Our target is a bacterial AlpA family phage regulatory protein: MLSNVLRPKYAIKMLGISRAKFFDMQNPNSPRFEPTFPKRIRLGANSVGYLEHEIMEWLKSRQEA

Our starting antibody Fv, numbered sequentially along its heavy (H:) and light (L:) chains, is: VH: QVQLVQSGAEVKKPGSSVKVSCKASGYTFKSHSIHWVRQAPGQGLEWMGIIPLNKGTAYYNQRFKGRVTITADESTSTAYMELSSLRSEDTAVYYCARGGRYSLYFDYWGQGTLVTVSS VL: DIVMTQTPLSLSVTPGQPASISCRSSQSLVHLGLLILLHWYLQKPGQSPQLLIYKNSNRASGVPDRFSGSGSGTDFTLKISRVEAEDVGVYYCMQDLELPLTFGQGTKLEIK

The two are predicted to dock like this:
């Protein structure tokens, strides 16, 4: 299956983290910043998403034991 | 064979800048990240920053804020680190090192570039 | 910044004897209860550092099985079961839980 595009709500659910932590990980000024976190994809003027396979690969690399 | 080959040693005066290159080969350059780490003579290791090449935006150790710039040229598979406003305490060996696509530890290191800052 | 503290800073070992190097972090390196974001590097004399152990207990490619890593939380240990002459150098622990990435001060291993 080719990668789906996840909206922030569903990416958060997949990662199993709080909404606050999800955005903290993308904030370069946060101690929780993840510099390799998957890139946001523009879906429209005010819409963003994430590639599902990238979220899964990042999770395996940084979160999985 | 993964290789990171760095530019040669440099002697610089205080107040000037240095730009060290790191040419990568043996892997898909965009699939990984490049870190820069320095080591003053007889001292330990100090992380300077990262450029994740799938994203293209560099992130820095705040201790170097405003003085370090990390860039990359994908067409030549080469990363660069520029350190400005050099001081004598910037005398060190500067290493590039390869991180993963998502992981942040380093599996391959360049040979190092000695930068000497003296009048 | 997460402070990494190594002990001892210098270690002299007779060939064939075990060695143990301690690394302590100022905060837990256990992420989500499972993943340990602590790594070990070896810098042999006159060389660049090389990856020795990643994620606390995984040996990098080509690293002999006499090297092992263990620990959890804030306390970590690198063990060499039988020191050989080629093991001389400076050992560094490193955390990658958060930026900036930080190293211990190094532990110099010498023979004799």
């Amino acid at each position: 299956m080719l990668s789906n595009v996840l909206r922030p709500k569903y990416a958060i659910k997949m990662l199993g983290i709080s909404r606050a932590k999800f955005f903290d990980m993308q904030n370069p000024n946060s101690p929780r910043f993840e510099p390799t976190f998957p890139k946001r994809i523009r879906l429209g003027a005010n819409s963003v998403g994430y590639l599902e396979h990238e979220i899964m690969e990042w999770l395996k690399s940084r979160q999985e034991a | 064979q993964v290789q990171l080959v760095q530019s040669g040693a440099e002697v610089k005066k205080p107040g000037s800048s240095v730009k060290v290159s790191c040419k990568a080969s043996g892997y898909t350059f965009k699939s990984h990240s490049i870190h820069w780490v320095r080591q003053a003579p007889g001292q330990g290791l100090e992380w300077m920053g990262i450029i994740p090449l799938n994203k293209g935006t560099a992130y820095y150790n705040q201790r170097f804020k405003g003085r370090v710039t990390i860039t990359a040229d994908e067409s030549t598979s080469t990363a660069y680190m520029e350190l400005s406003s050099l001081r004598s305490e910037d005398t060190a060996v500067y290493y590039c090192a390869r991180g993963g696509r998502y992981s942040l530890y380093f599996d391959y290191w360049g040979q190092g570039t000695l930068v000497t800052v003296s009048s | 910044d997460i402070v990494m503290t190594q002990t001892p800073l210098s270690l002299s070992v007779t060939p064939g004897q075990p060695a143990s190097i301690s690394c302590r972090s100022s905060q837990s390196l256990v992420h989500l209860g499972l993943l340990i974001l602590l790594h070990w590097y070896l810098q042999k004399p006159g060389q660049s550092p090389q990856l020795l152990i990643y994620k606390n207990s995984n040996r990098a490619s080509g690293v002999p099985d006499r090297f092992s890593g263990s620990g959890s939380g804030t306390d970590f240990t690198l063990k060499i079961s039988r020191v050989e002459a080629e093991d001389v150098g400076v050992y560094y622990c490193m955390q990658d839980l958060e930026l900036p990435l930080t190293f211990g001060q190094g532990t110099k291993l010498e023979i004799k």

Every structure and every effect on binding described here is a computed prediction rather than a measurement.

## Step 1: H:S103→D

We begin with H:S103→D in CDR-H3, and the predicted effect is positive. The serine only grazes the target's S61 and R62 (target residues carry no prefix), whereas the aspartate rests against S61. Next door, H:Y102 gains a hydrogen bond to E57. The larger side chain may seat the loop better against this helix, although it forms no salt bridge with R62. We keep the mutation in our working design, the best variant so far.

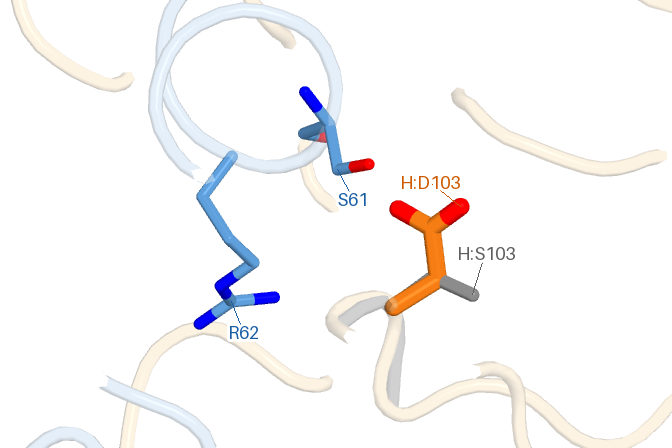
H:S103→D is shown with target residues S61 and R62, with the old side chain in gray, the new one in orange and the target's residues in blue. Throughout, dashed lines are the polar contacts of just the one model drawn; some don't hold up in repeat predictions, and the text doesn't count them.

## Step 2: H:R101→N

In the same loop we try H:R101→N, and the modelled interface deteriorates. The arginine lies at the fringe of T36, E54 and E57, and the asparagine no longer reaches E54. L:H31 gains a hydrogen bond to E34, but H:Y102 loses its bond to E57. A positive charge near these glutamates probably helps even without close packing, so the arginine stays.

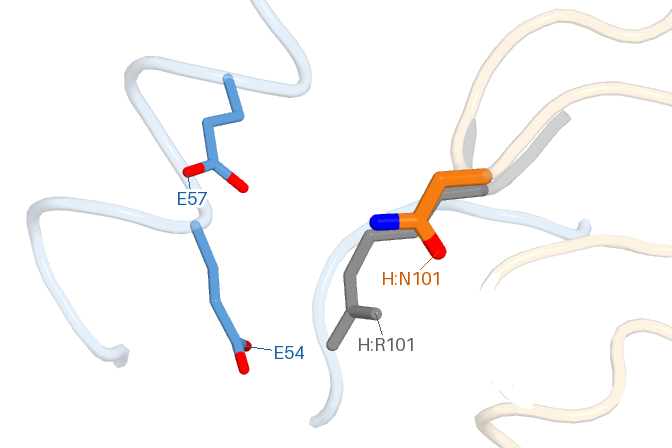
H:R101→N is shown beside the target's E54 and E57.

## Step 3: L:L35→W

Moving to CDR-L1, we make L:L35→W, with a strongly negative predicted effect. The leucine lies against R62, Q63 and A65, at the target's C-terminal end. The tryptophan variant cannot be placed reliably, so we have no new contacts to read. Its double ring may simply be too large for this spot. We retain the leucine.

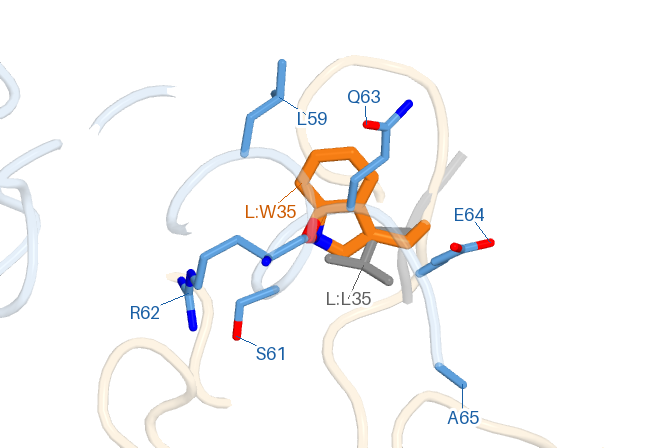
The site of L:L35→W appears with the target's L59 and S61 through A65.

## Step 4: H:Y59→W

With H:Y59→W in CDR-H2, the modelled interface deteriorates. The tyrosine covers P28, F33 and P35, a patch of rings well suited to an aromatic partner. Tryptophan holds on to P28 and F33 and adds a hydrogen bond to the P28 backbone, but it leaves P35.

Contacts appear elsewhere, including a salt bridge from H:K55 to E54. However, H:P52 and H:K55 both come off T36, and H:K55 loses its bond to the P35 backbone. The larger ring seems to disturb the fit around P35 and T36, and we stay with tyrosine.

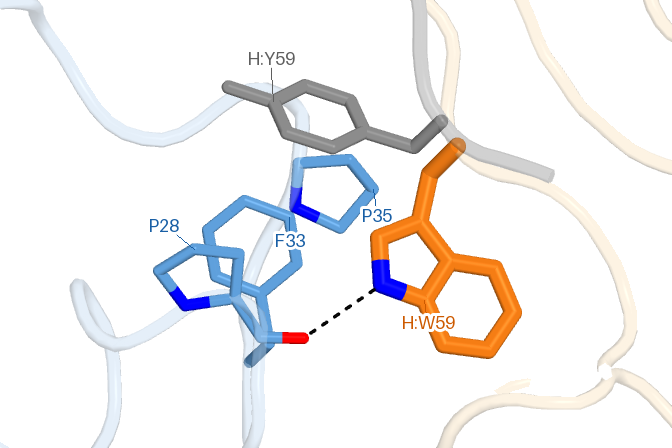
H:Y59→W is drawn with target residues P28, F33 and P35.

## Step 5: H:P52→G

Next comes H:P52→G, and the predicted effect is strongly negative. The proline sits against T36, while the glycine variant yields no trustworthy arrangement of the complex. Glycine removes the packing surface and frees a backbone that proline constrains, and either change could unsettle CDR-H2. The proline remains.

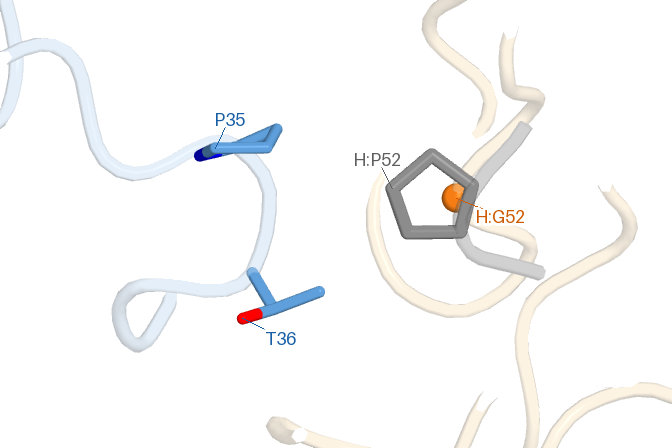
The site of H:P52→G is shown with the target's P35 and T36.

## Step 6: L:L32→S

Back in CDR-L1, L:L32→S improves the modelled interface. Both leucine and serine lean on Q63, and the only other change is that L:E98 leaves P31, so the contacts don't explain the gain. Perhaps a small polar residue is more comfortable beside this glutamine. The serine joins the working design.

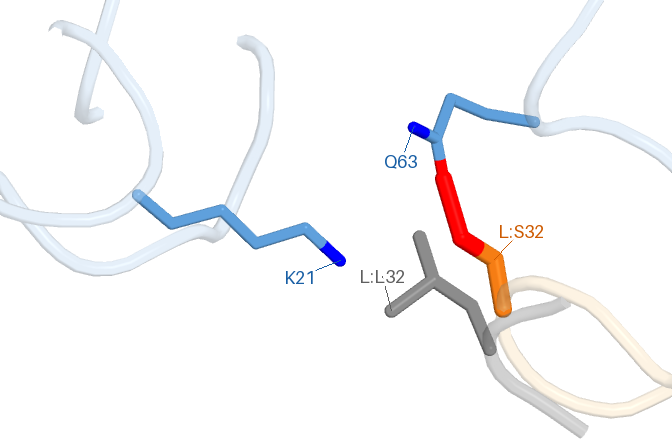
L:L32→S appears alongside target residues K21 and Q63.

## Step 7: H:Y59→I

When we make H:Y59→I, the modelled interface deteriorates sharply. Where tyrosine spans P28, F33 and P35, isoleucine reaches only F33. H:P52 also loses T36, and L:L99 loses F33. Hydrophobic character alone is apparently not enough, since a short, branched side chain cannot cover the patch as a flat ring does. We discard the mutation.

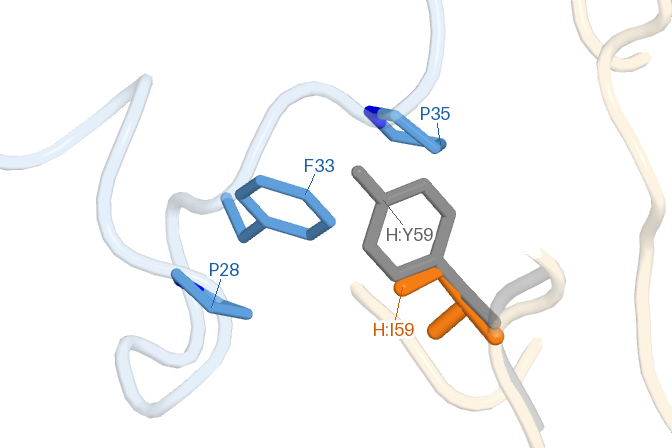
H:Y59→I is shown with the target's P28, F33 and P35.

## Step 8: H:Y59→R

At the same position, H:Y59→R has a strongly negative predicted effect. There is no dependable model of how arginine would meet the tyrosine's partners, P28, F33 and P35. A flexible, charged side chain is plausibly a poor match for that nonpolar surface. Taken with tryptophan and isoleucine, it suggests that the site prefers an aromatic ring about the size of the tyrosine, which we keep.

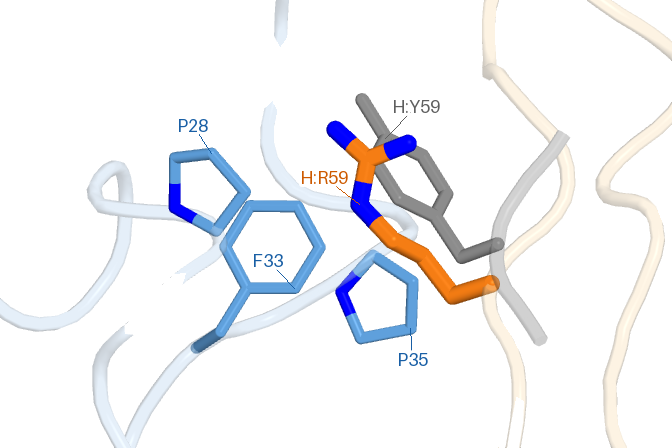
The site of H:Y59→R is drawn with P28, F33 and P35 of the target.

## Step 9: H:K55→L

For H:K55→L, also in CDR-H2, the predicted effect is neutral. The lysine donates hydrogen bonds to the backbone of P35 and F37 and lies along T36 and K39. Leucine preserves the packing but cannot make those bonds. Meanwhile, L:S32 gains a hydrogen bond to K21, and L:E98 returns to P31. Either these gains compensate, or the lysine's bonds contribute little. The working design keeps its lysine.

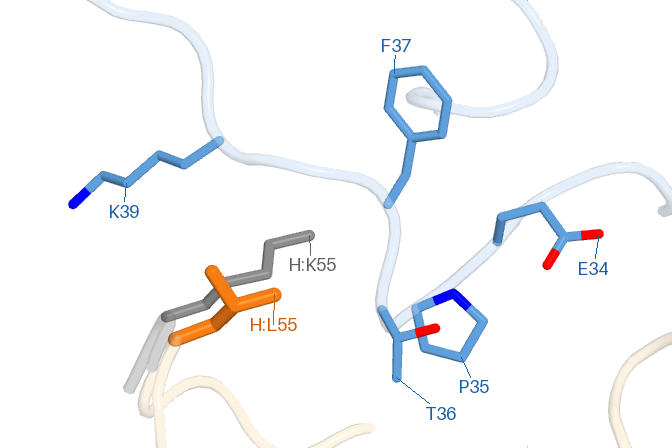
H:K55→L appears with target residues E34 through F37 and K39.

## Step 10: H:N54→Y

One residue earlier, H:N54→Y leaves the modelled interface about as good as before. The asparagine only brushes K39. Tyrosine settles against T36 and hydrogen bonds to that residue's backbone, while its own backbone bonds to K39. H:R101 also gains a salt bridge with E54. The contacts don't tell us why these additions bring no clear benefit, and we continue with asparagine.

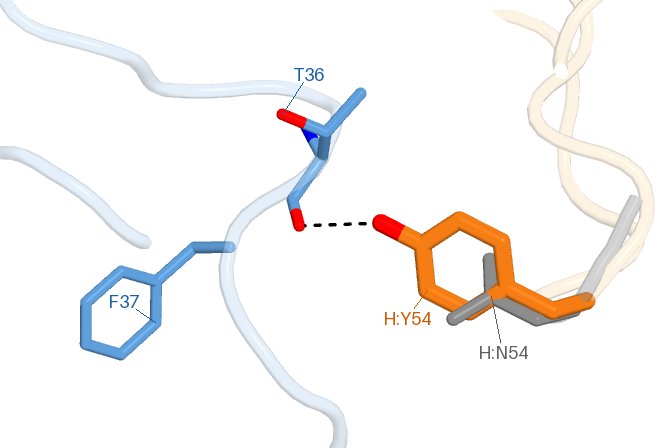
H:N54→Y is shown next to the target's T36 and F37.

## Step 11: L:L34→G

Now we try L:L34→G in CDR-L1, and the predicted effect is positive. The leucine's side chain touches A65, whereas the glycine makes a backbone-to-backbone hydrogen bond with Q63. Its neighbour L:G33 gains the same kind of bond with Q63, and L:H31 now bonds to E34 and rests on R62. Glycine's small size and flexibility probably let the loop lie closer along the target's main chain. We carry this mutation forward.

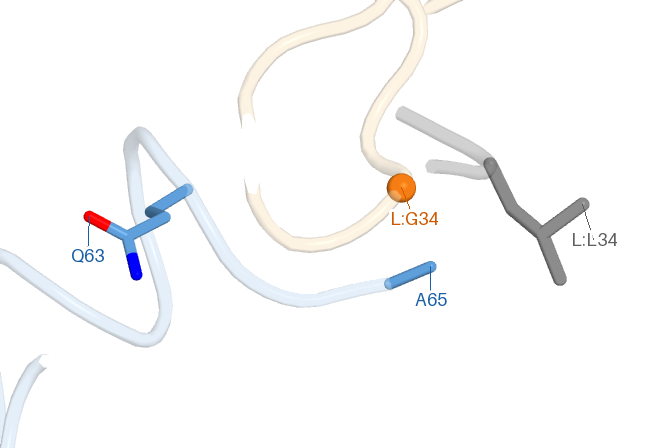
L:L34→G is drawn with target residues Q63 and A65.

## Step 12: L:H31→T

The mutation L:H31→T makes essentially no predicted difference. The histidine bonds to E34 and contacts R62 and Q63, while threonine engages only Q63, through packing and a hydrogen bond to its backbone. L:G33, L:G34 and L:L35 all lose their backbone bonds with Q63. The new bond may partly compensate, but the contacts don't fully account for the even result. Histidine stays in the working design.

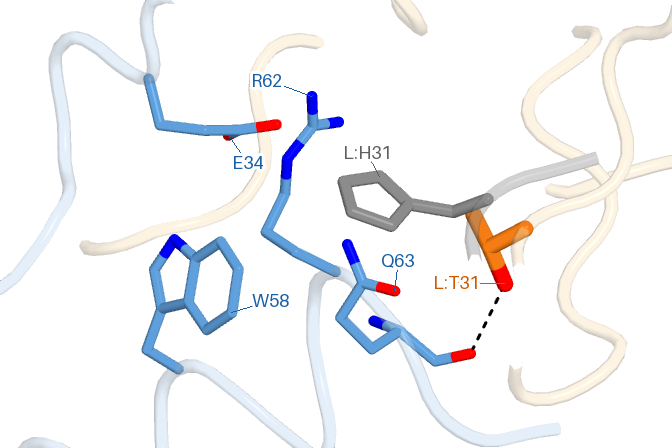
L:H31→T appears among the target's E34, W58, R62 and Q63.

## Step 13: L:D96→Q

In CDR-L3 we make L:D96→Q, and the modelled interface deteriorates severely. The aspartate holds R62 with a salt bridge and a hydrogen bond from its own backbone. The longer, uncharged glutamine hardly meets R62 at all. H:D103 picks up a salt bridge to R62, and the backbone of H:Y102 bonds to it too, but H:L104 loses its packing there. The bonds from L:H31 to E34 and from H:N54 to K39 also go. It seems to matter where the negative partner of R62 sits, so we retain L:D96.

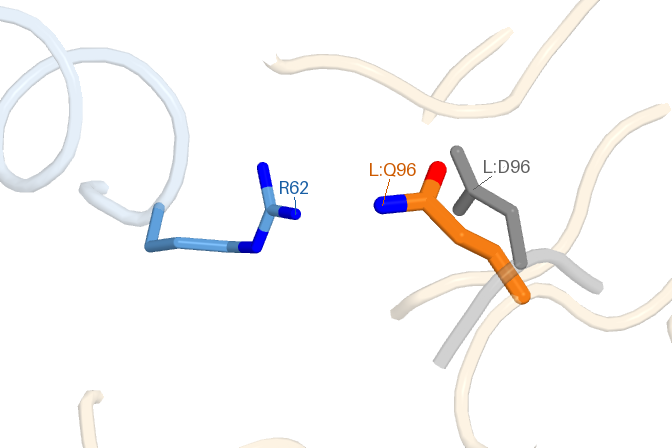
L:D96→Q is shown with the target's R62.

## Step 14: L:S32→F

With L:S32→F, the predicted effect is negative. In the current working design, the serine both touches Q63 and hydrogen bonds to it. Phenylalanine gives up that bond and spreads across I17, K21, M25, W58 and Q63. L:H31 trades its packing on R62 for a bond to that residue's backbone, and H:N54 and H:K55 both lose K39. As with the earlier leucine, a larger nonpolar residue fares worse than serine, possibly because it shifts how the antibody sits. We keep the serine.

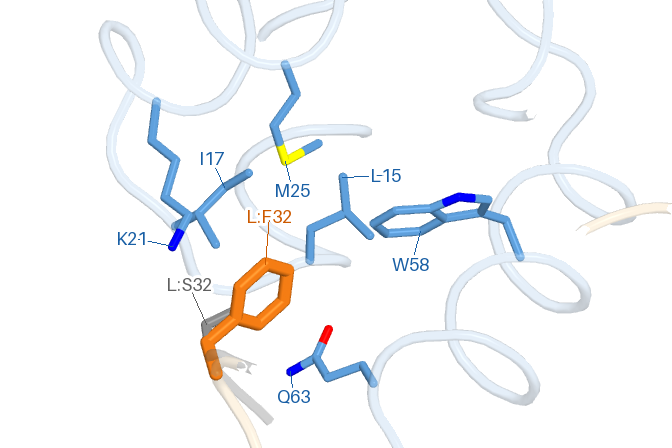
L:S32→F is drawn with target residues including I17, K21, M25, W58 and Q63.

## Step 15: L:G33→I

At the adjacent position, L:G33→I makes the modelled interface deteriorate sharply. The glycine pairs its backbone with those of Q63 and A65. Isoleucine replaces those hydrogen bonds with packing against the target's L59, R62 and Q63. Elsewhere, H:Y102 reaches S61 and L:K55 reaches A65, but L:H31 comes off R62, and H:N54 and H:K55 again lose K39. A branched side chain likely prevents the close approach of the main chains, and the glycine stays.

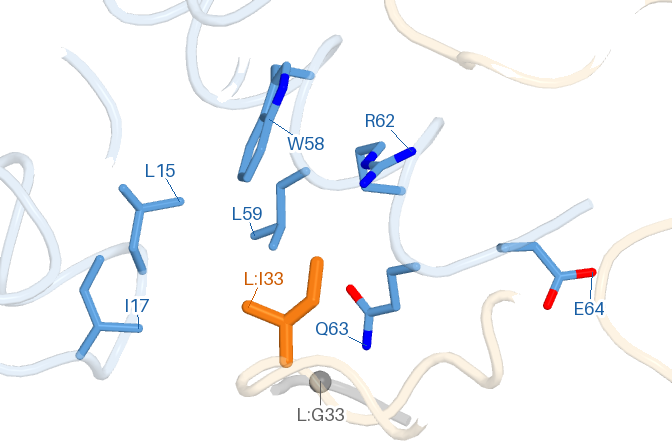
L:G33→I appears with target residues including W58, L59, R62, Q63 and E64.

## The resulting design

The best variant in the series carries H:S103→D + L:L32→S + L:L34→G, and its interface is modelled with confidence and greatly improved over the start. Its sequence is: VH: QVQLVQSGAEVKKPGSSVKVSCKASGYTFKSHSIHWVRQAPGQGLEWMGIIPLNKGTAYYNQRFKGRVTITADESTSTAYMELSSLRSEDTAVYYCARGGRYDLYFDYWGQGTLVTVSS VL: DIVMTQTPLSLSVTPGQPASISCRSSQSLVHSGGLILLHWYLQKPGQSPQLLIYKNSNRASGVPDRFSGSGSGTDFTLKISRVEAEDVGVYYCMQDLELPLTFGQGTKLEIK

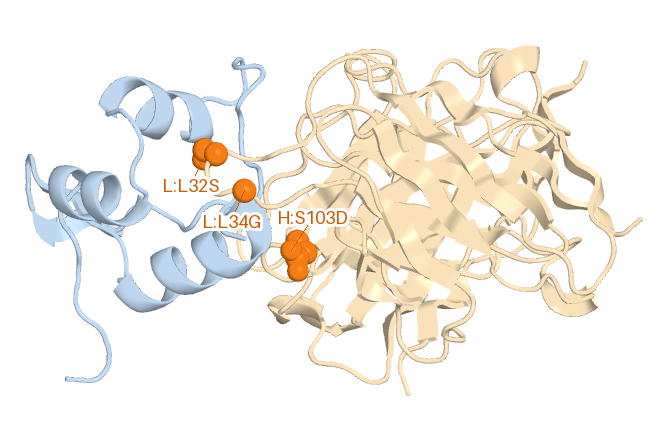
The whole final complex shows the target in pale blue and the antibody in pale orange, with side chains that differ from the start as orange spheres.

So what does this target want from a binder? On its loop from P28 to K39, the predictions favor closely fitted rings: tyrosine at H:59 across P28, F33 and P35, and proline at H:52 against T36. H:Y102 and H:L104 link that loop to the target's helix, although no mutation tests them.

Along the helix, the predictions favor well-placed charges, above all aspartate at L:96 facing R62. Arginine at H:101 near E54 and aspartate at H:103 beside S61 are also preferred. At the C-terminal end, they favor small residues that let CDR-L1 hydrogen bond to Q63 and A65: serine at L:32 and glycine at L:33 and L:34, followed by leucine at L:35 for packing.

H:54, H:55 and L:31 each tolerate the substitution tried. The predictions argue against adding bulk from L:32 through L:35, replacing the ring at H:52 or H:59, and removing the charge at L:96 or H:101, even when the mutation brings new contacts.